# Substitutions in a minibinder against RNA polymerase subunit sigma-54

The target was RNA polymerase subunit sigma-54 from Bacteroidota, possibly a single domain of it.

Target sequence: MTINIQSINFTADGKLIDFAKKKIEKLEQFYDKILSAEVVFKVENASDRINKFAEIKLRIVGDDVIVKKTCKTFEEAIDLNVRAAERILKKHKETSDN

Starting binder sequence: QFGAELAYDDEDEIFILSYRGRNYYMDAESVLSVQEEDEGDVARMLRMMRPAARARGRERRRLVRRLRRIFAQ

A model of the two together, with the target as the first chain:
């Protein structure tokens, strides 16, 4: 699985990038038909502290799983996105196997 | 206008948008987090889906049925 990570208008540090990669690689252990994962980090222009946006798009043959969330930290957003992706992938696996 | 199909898995609360030979799987939080600056037909449909993503239960299902008719045009 190819993992691409970009950040919009800021530079994500290496610890954040490594954290995101590790969490996303766990999805491949759960569902081995993922072709790629595209991750986007962005700080939203809101004035409150809940402004760390993360998006994960998983590409599967013919299908995309898209999870997005804005949280107080990028790590929280990634954790919640990965949990949502696992639930969706579980359902997708059940539908495609049957 | 789009020629898309919208389905909703009520058990797992997953929106499934079929457009131009691709299926897009999203939960309600992901629909609500669509960015205004995102471009393209999928982003426009996601923004139209926001009221359904905010709603729950019977109201969500009603809004999904309306969106299905709109998106199929």
């Amino acid at each position: 699985m190819t993992i691409n990570i970009q950040s919009i208008n800021f530079t994500a540090d290496g610890k954040l990038i490594d954290f995101a990669k590790k969490k996303i690689e766990k999805l491949e252990q759960f569902y081995d038909k993922i072709l790629s994962a595209e991750v986007v980090f962005k700080v939203e222009n809101a004035s409150d502290r809940i402004n760390k946006f993360a998006e994960i798009k998983l590409r599967i043959v013919g299908d995309d799983v898209i999870v997005k969330k804005t949280c107080k930290t990028f790590e929280e957003a990634i954790d919640l996105n990965v949990r949502a992706a696992e639930r969706i992938l579980k359902k997708h696996k059940e539908t495609s196997d049957n | 206008q789009f020629g898309a199909e919208l389905a909703y898995d009520d058990e797992d609360e997953i929106f499934i948008l079929s457009y131009r030979g691709r299926n897009y799987y999203m939960d309600a939080e992901s629909v609500l987090s669509v960015q205004e600056e995102d471009e393209g037909d999928v982003a426009r449909m996601l923004r139209m889906m926001r009221p359904a993503a905010r709603a729950r239960g019977r109201e969500r299902r009603r809004l999904v049925r309306r969106l299905r008719r709109i998106f199929a045009q």

All structures and outcomes were computed predictions, compared between designs, and none was measured.

## Step 1. R22D and S33E

R22D with S33E was predicted to leave binding about unchanged, so the starting design remained the running best. In the binder's third strand, R22D gave up a salt bridge with target D64 but also removed a positive charge near target R59. In its first helix, E33 gained a hydrogen bond to target T70 but lay near the like charge of target E44. These gains and costs may have cancelled.

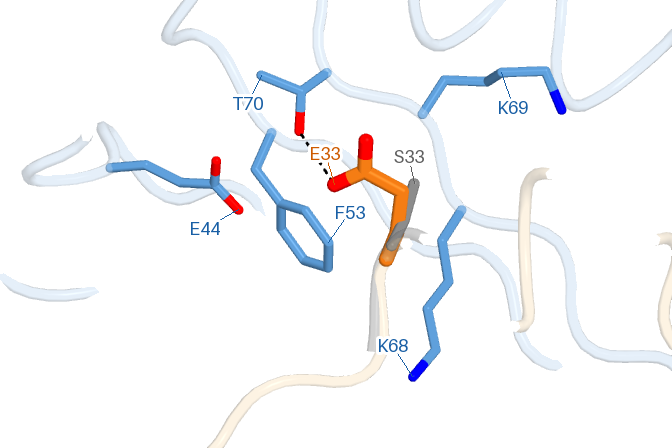
S33E with target E44, F53, K68, K69 and T70, showing the old side chain in gray, the new one in orange and target residues in blue. The close-ups each come from a single predicted structure, whose polar contacts are dashed; the text counts only contacts that most of the models share.

## Step 2. Q35P

With Q35P, the modelled association deteriorated sharply. Binder loop residue Q35 had hydrogen-bonded to target K42 and E44 and rested against F53. The variant could not be placed reliably, but proline lacks the amide for those bonds and may also have distorted the loop.

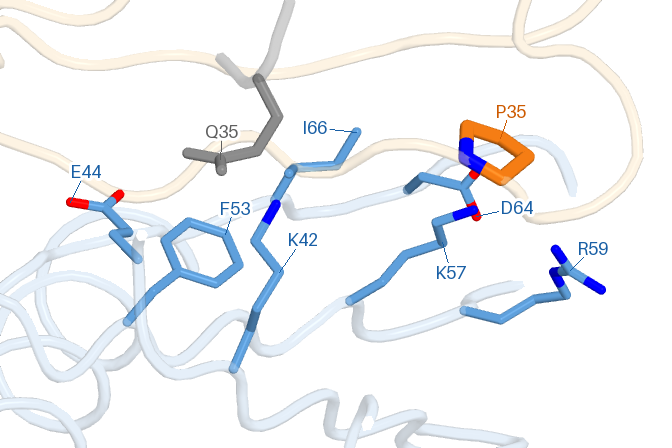
Q35P overlaid on the earlier design's pose, with target K42, E44, F53, K57, R59, D64 and I66.

## Step 3. R22T and Y25M

When R22T and Y25M were made, the binder was expected to bind worse. Binder T22 touched target D64 without the former salt bridge. Further along the third strand, M25 kept the backbone hydrogen bonds to target D64 and I66 and the packing against D63, I88 and H92, but lost contact with V65. Either the missing ring or the missing charge could have been responsible.

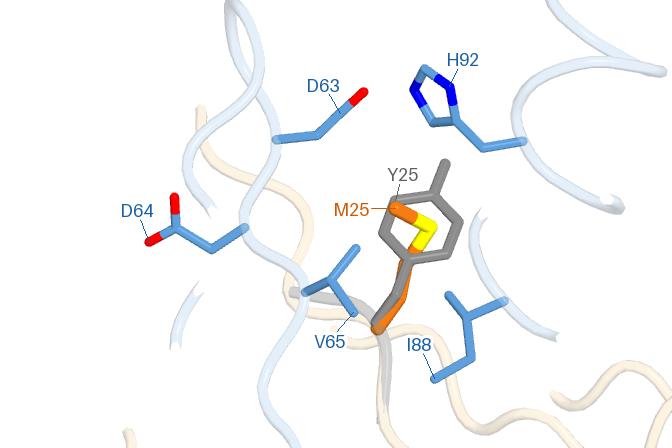
Y25M with target D63, D64, V65, I88 and H92.

## Step 4. G21Y

G21Y was roughly neutral for predicted binding and was not kept. Glycine and tyrosine at this binder loop position both only grazed target G62, so the added ring apparently found no surface to cover.

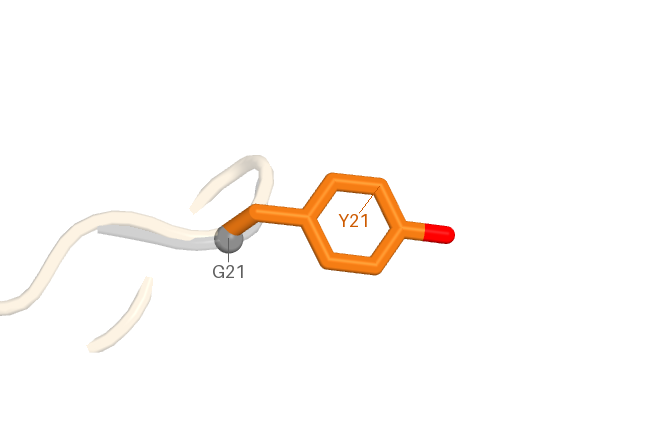
G21Y, with no target residue near enough to be drawn.

## Step 5. E11L

The prediction was that E11L greatly weakened binding. Neither side chain at this binder loop position contacted the target steadily, although binder N23 lost its backbone hydrogen bond to target G62. The effect may have been indirect, as the local contacts did not explain it.

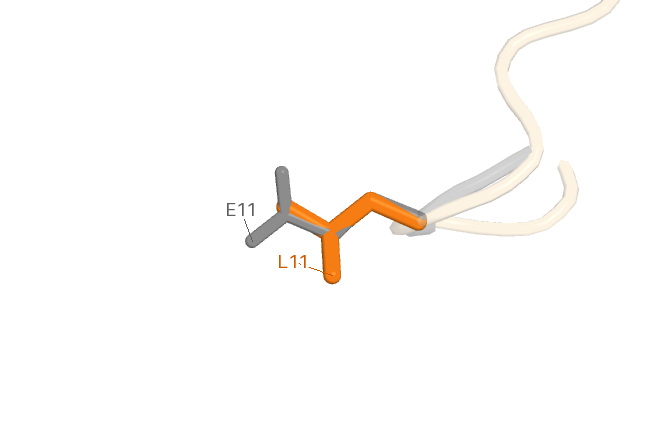
E11L with the earlier binder overlaid on the new pose and no target residue near enough to be drawn.

## Step 6. D38E

With D38E, the computed association improved, and the variant became the running best. Both acids at this binder loop position formed a salt bridge with target K68 while lying near the like charge of target E55. The contacts were the same in kind, but glutamate's extra methylene may have allowed a better approach to the lysine.

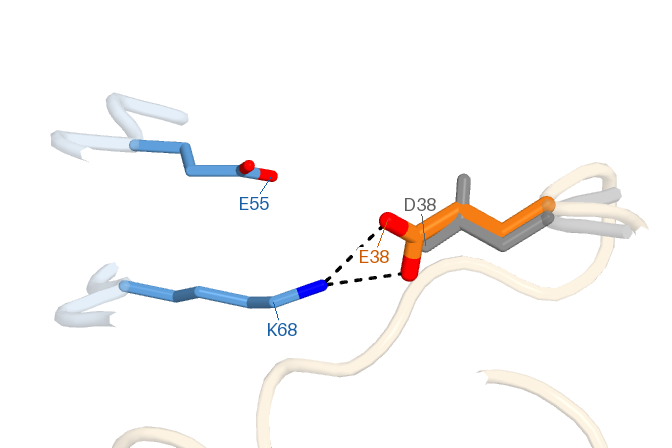
D38E with target E55 and K68.

## Step 7. Q35S

Once Q35S was made, the binder was predicted to bind far worse. Serine only brushed target K68 and kept none of glutamine's contacts with target K42, E44 and F53. Binder S30 also stopped packing against target K68. Together with the proline result, this suggested that the site needed glutamine's reach as well as its polarity.

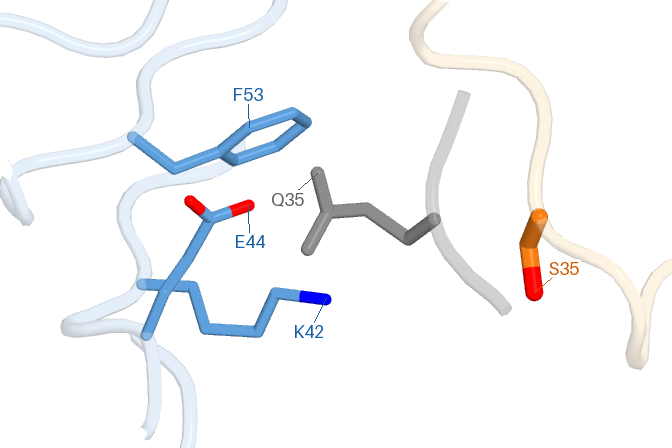
Q35S with target K42, E44 and F53.

## Step 8. D12R and E29R

D12R with E29R was unfavorable for predicted binding. Binder loop residue R12 kept a backbone hydrogen bond to target R87 and gained a salt bridge with target E94, but brought positive charge close to target K91. In the first helix, E29R broke a salt bridge with target K69, and binder S30 lost its hydrogen bond to the target I66 backbone. Either reversal could have suited this basic surface poorly.

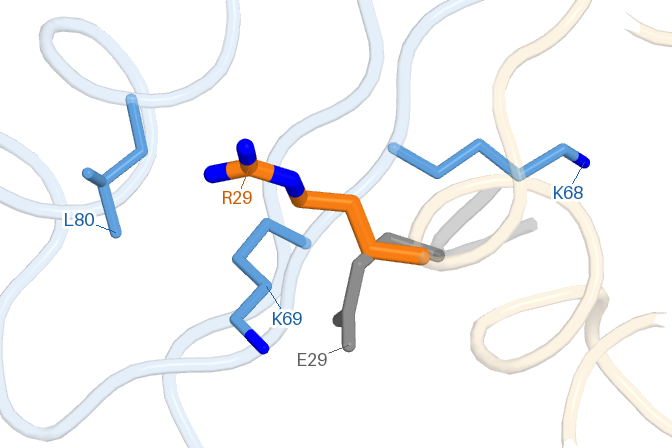
E29R with target K68, K69 and L80.

## Step 9. R22P

R22P was expected to weaken binding severely. Binder R22 had formed a salt bridge with target D64 and a hydrogen bond to the target D63 backbone, whereas proline merely lay against D63. Since the salt bridge had been lost without net harm in step 1, proline's poor fit within a strand was a plausible additional cause.

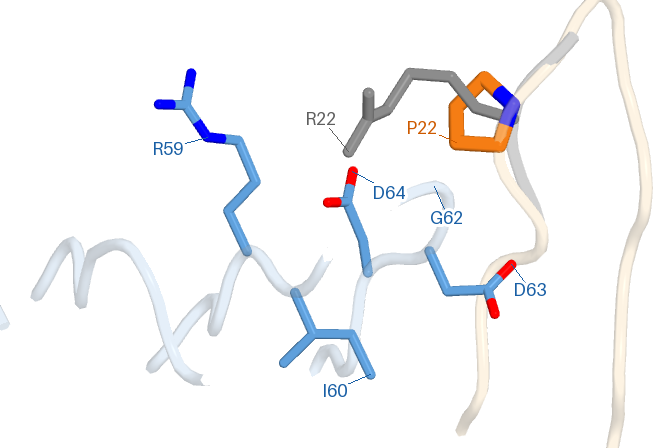
R22P with target R59, I60, G62, D63 and D64.

## Step 10. E13K and E38R

With E13K and E38R, the modelled association became much poorer. Binder position 13, in the second strand, had little target contact before or after. R38 lost the salt bridge with target K68 and sat near the like charge of target K57. Binder Q35 also let go of target K42, E44 and F53, while binder D27 gained a salt bridge with target K69. The contacts pointed toward E38R, though it was not tested alone.

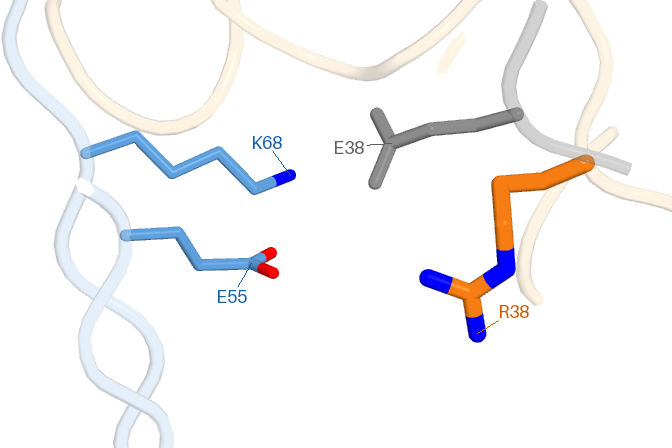
E38R with target E55 and K68.

## Step 11. S30D

When S30D was introduced, the binder was predicted to bind much worse. In the binder's first helix, S30 had hydrogen-bonded to the backbone of target I66 and K68 and nestled against V67 and K68. No dependable pose emerged for the variant, but a carboxylate was probably hard to bury there and could not donate a hydrogen bond as the hydroxyl could.

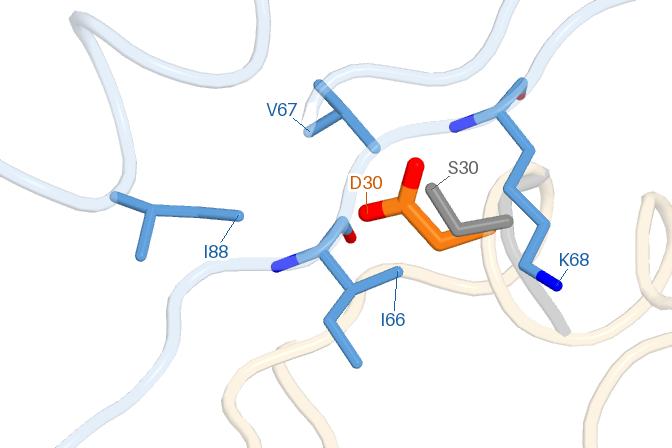
S30D overlaid on the earlier design's pose, with target I66, V67, K68 and I88.

## Step 12. Y25F and S33Q

Y25F with S33Q was favorable for predicted binding, and both joined D38E in the running best. Binder F25 retained the packing against target D63, V65, I88 and H92, so the tyrosine hydroxyl appeared dispensable. Binder Q33 stayed against target K68 and added a hydrogen bond to target T70, as glutamate had in step 1, but without a negative charge near target E44. The two contributions could not be separated.

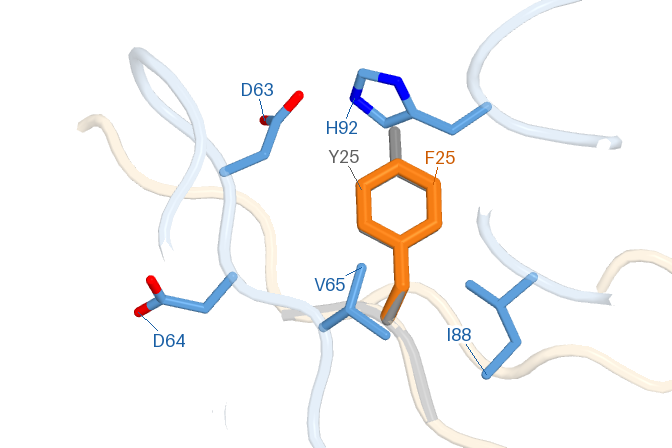
Y25F with target D63, D64, V65, I88 and H92.

## Step 13. E29Y and Q33Y

The prediction was that E29Y with Q33Y weakened binding greatly. In the binder's first helix, E29 had leaned on target K69, and Q33 had engaged target K68 and T70. The variant's placement was uncertain, so its contacts were unknown. Two bulky rings may have crowded a helix that lay close to the target strand.

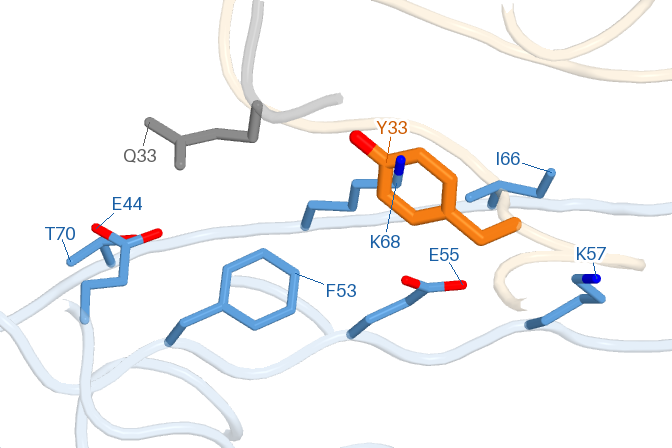
Q33Y overlaid on the earlier design's pose, with target E44, F53, E55, K57, I66, K68 and T70.

## Step 14. S30K

With S30K, the computed association deteriorated steeply. The substitution removed the binder hydroxyl that bonded to the backbone of target I66 and K68, and no reliable complex was obtained. Because aspartate had fared similarly, serine's small size and hydrogen bonding probably mattered more than the sign of the new charge.

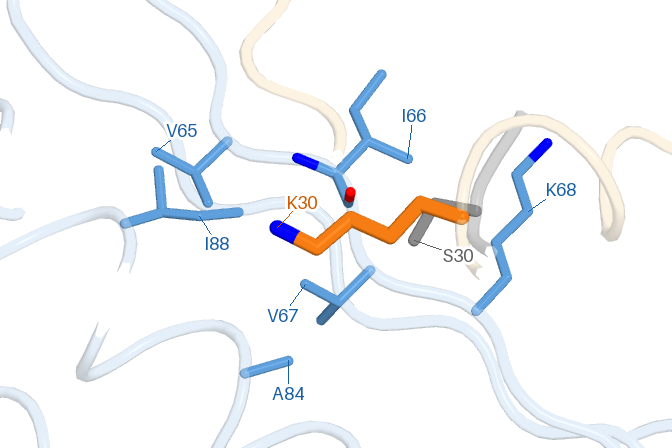
S30K overlaid on the earlier design's pose, with target V65, I66, V67, K68, A84 and I88.

## Step 15. D9S and G21S

After D9S and G21S were made, the binder was expected to bind about equally well, and neither was carried forward. In the binder's first strand, D9S removed packing and a salt bridge with target K91, while S21 still only skimmed target G62. Nearby binder acids may have made the lost bridge redundant.

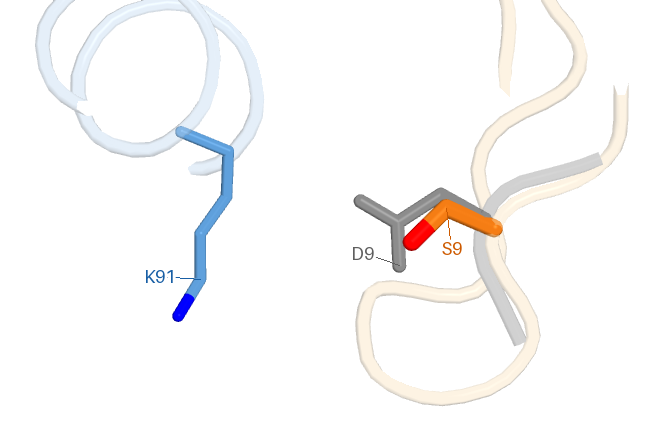
D9S with target K91.

## Step 16. F25W

F25W was favorable for modelled binding and entered the running best. Binder W25 preserved the backbone pairing with target D64 and I66 and the packing against D63, V65, I88 and H92, and also reached target K91. Binder N23 gained packing against target D63. The larger indole probably filled the space between the target's strand and helix more completely.

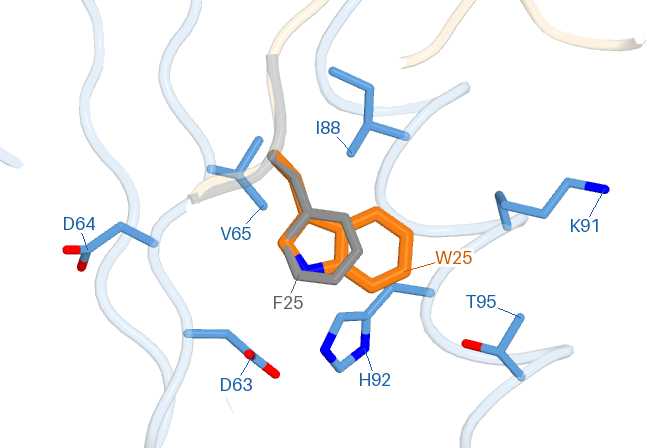
F25W with target D63, D64, V65, I88, K91, H92 and T95.

## Final design and target preferences

The best design overall carried F25W in place of the original tyrosine (a net Y25W), along with S33Q and D38E. It was predicted to bind far better than the start, with a confidently modelled interface.

Final binder sequence: QFGAELAYDDEDEIFILSYRGRNYWMDAESVLQVQEEEEGDVARMLRMMRPAARARGRERRRLVRRLRRIFAQ

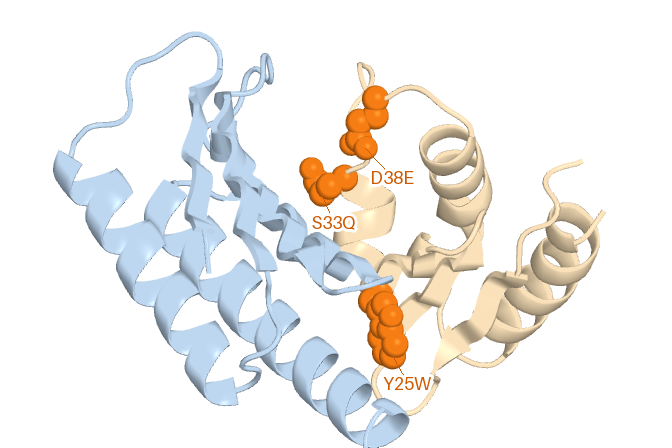
The final complex, with the target in pale blue, the binder in pale orange and side chains that differ from the start as orange spheres.

The predictions favored a binder strand whose positions 23 and 25 paired with the backbone of target G62, D64 and I66, with a large aromatic at 25 facing target V65, I88, K91 and H92. Beside this core, they favored a small serine at binder position 30 against the target backbone and glutamine at 35 reaching target K42 and F53. Glutamate was preferred to aspartate at binder position 38, opposite target K68. Glutamine at binder position 33, bonded to target T70, was supported only as part of a pair.

The predictions argued against proline at binder position 22 or 35, serine at 35, either charge at 30, and leucine at 11, where glutamate formed a salt bridge with target K91 in the final complex. They also disfavored paired tyrosines at binder positions 29 and 33, and paired acid-to-base reversals against this lysine- and arginine-rich face of the target.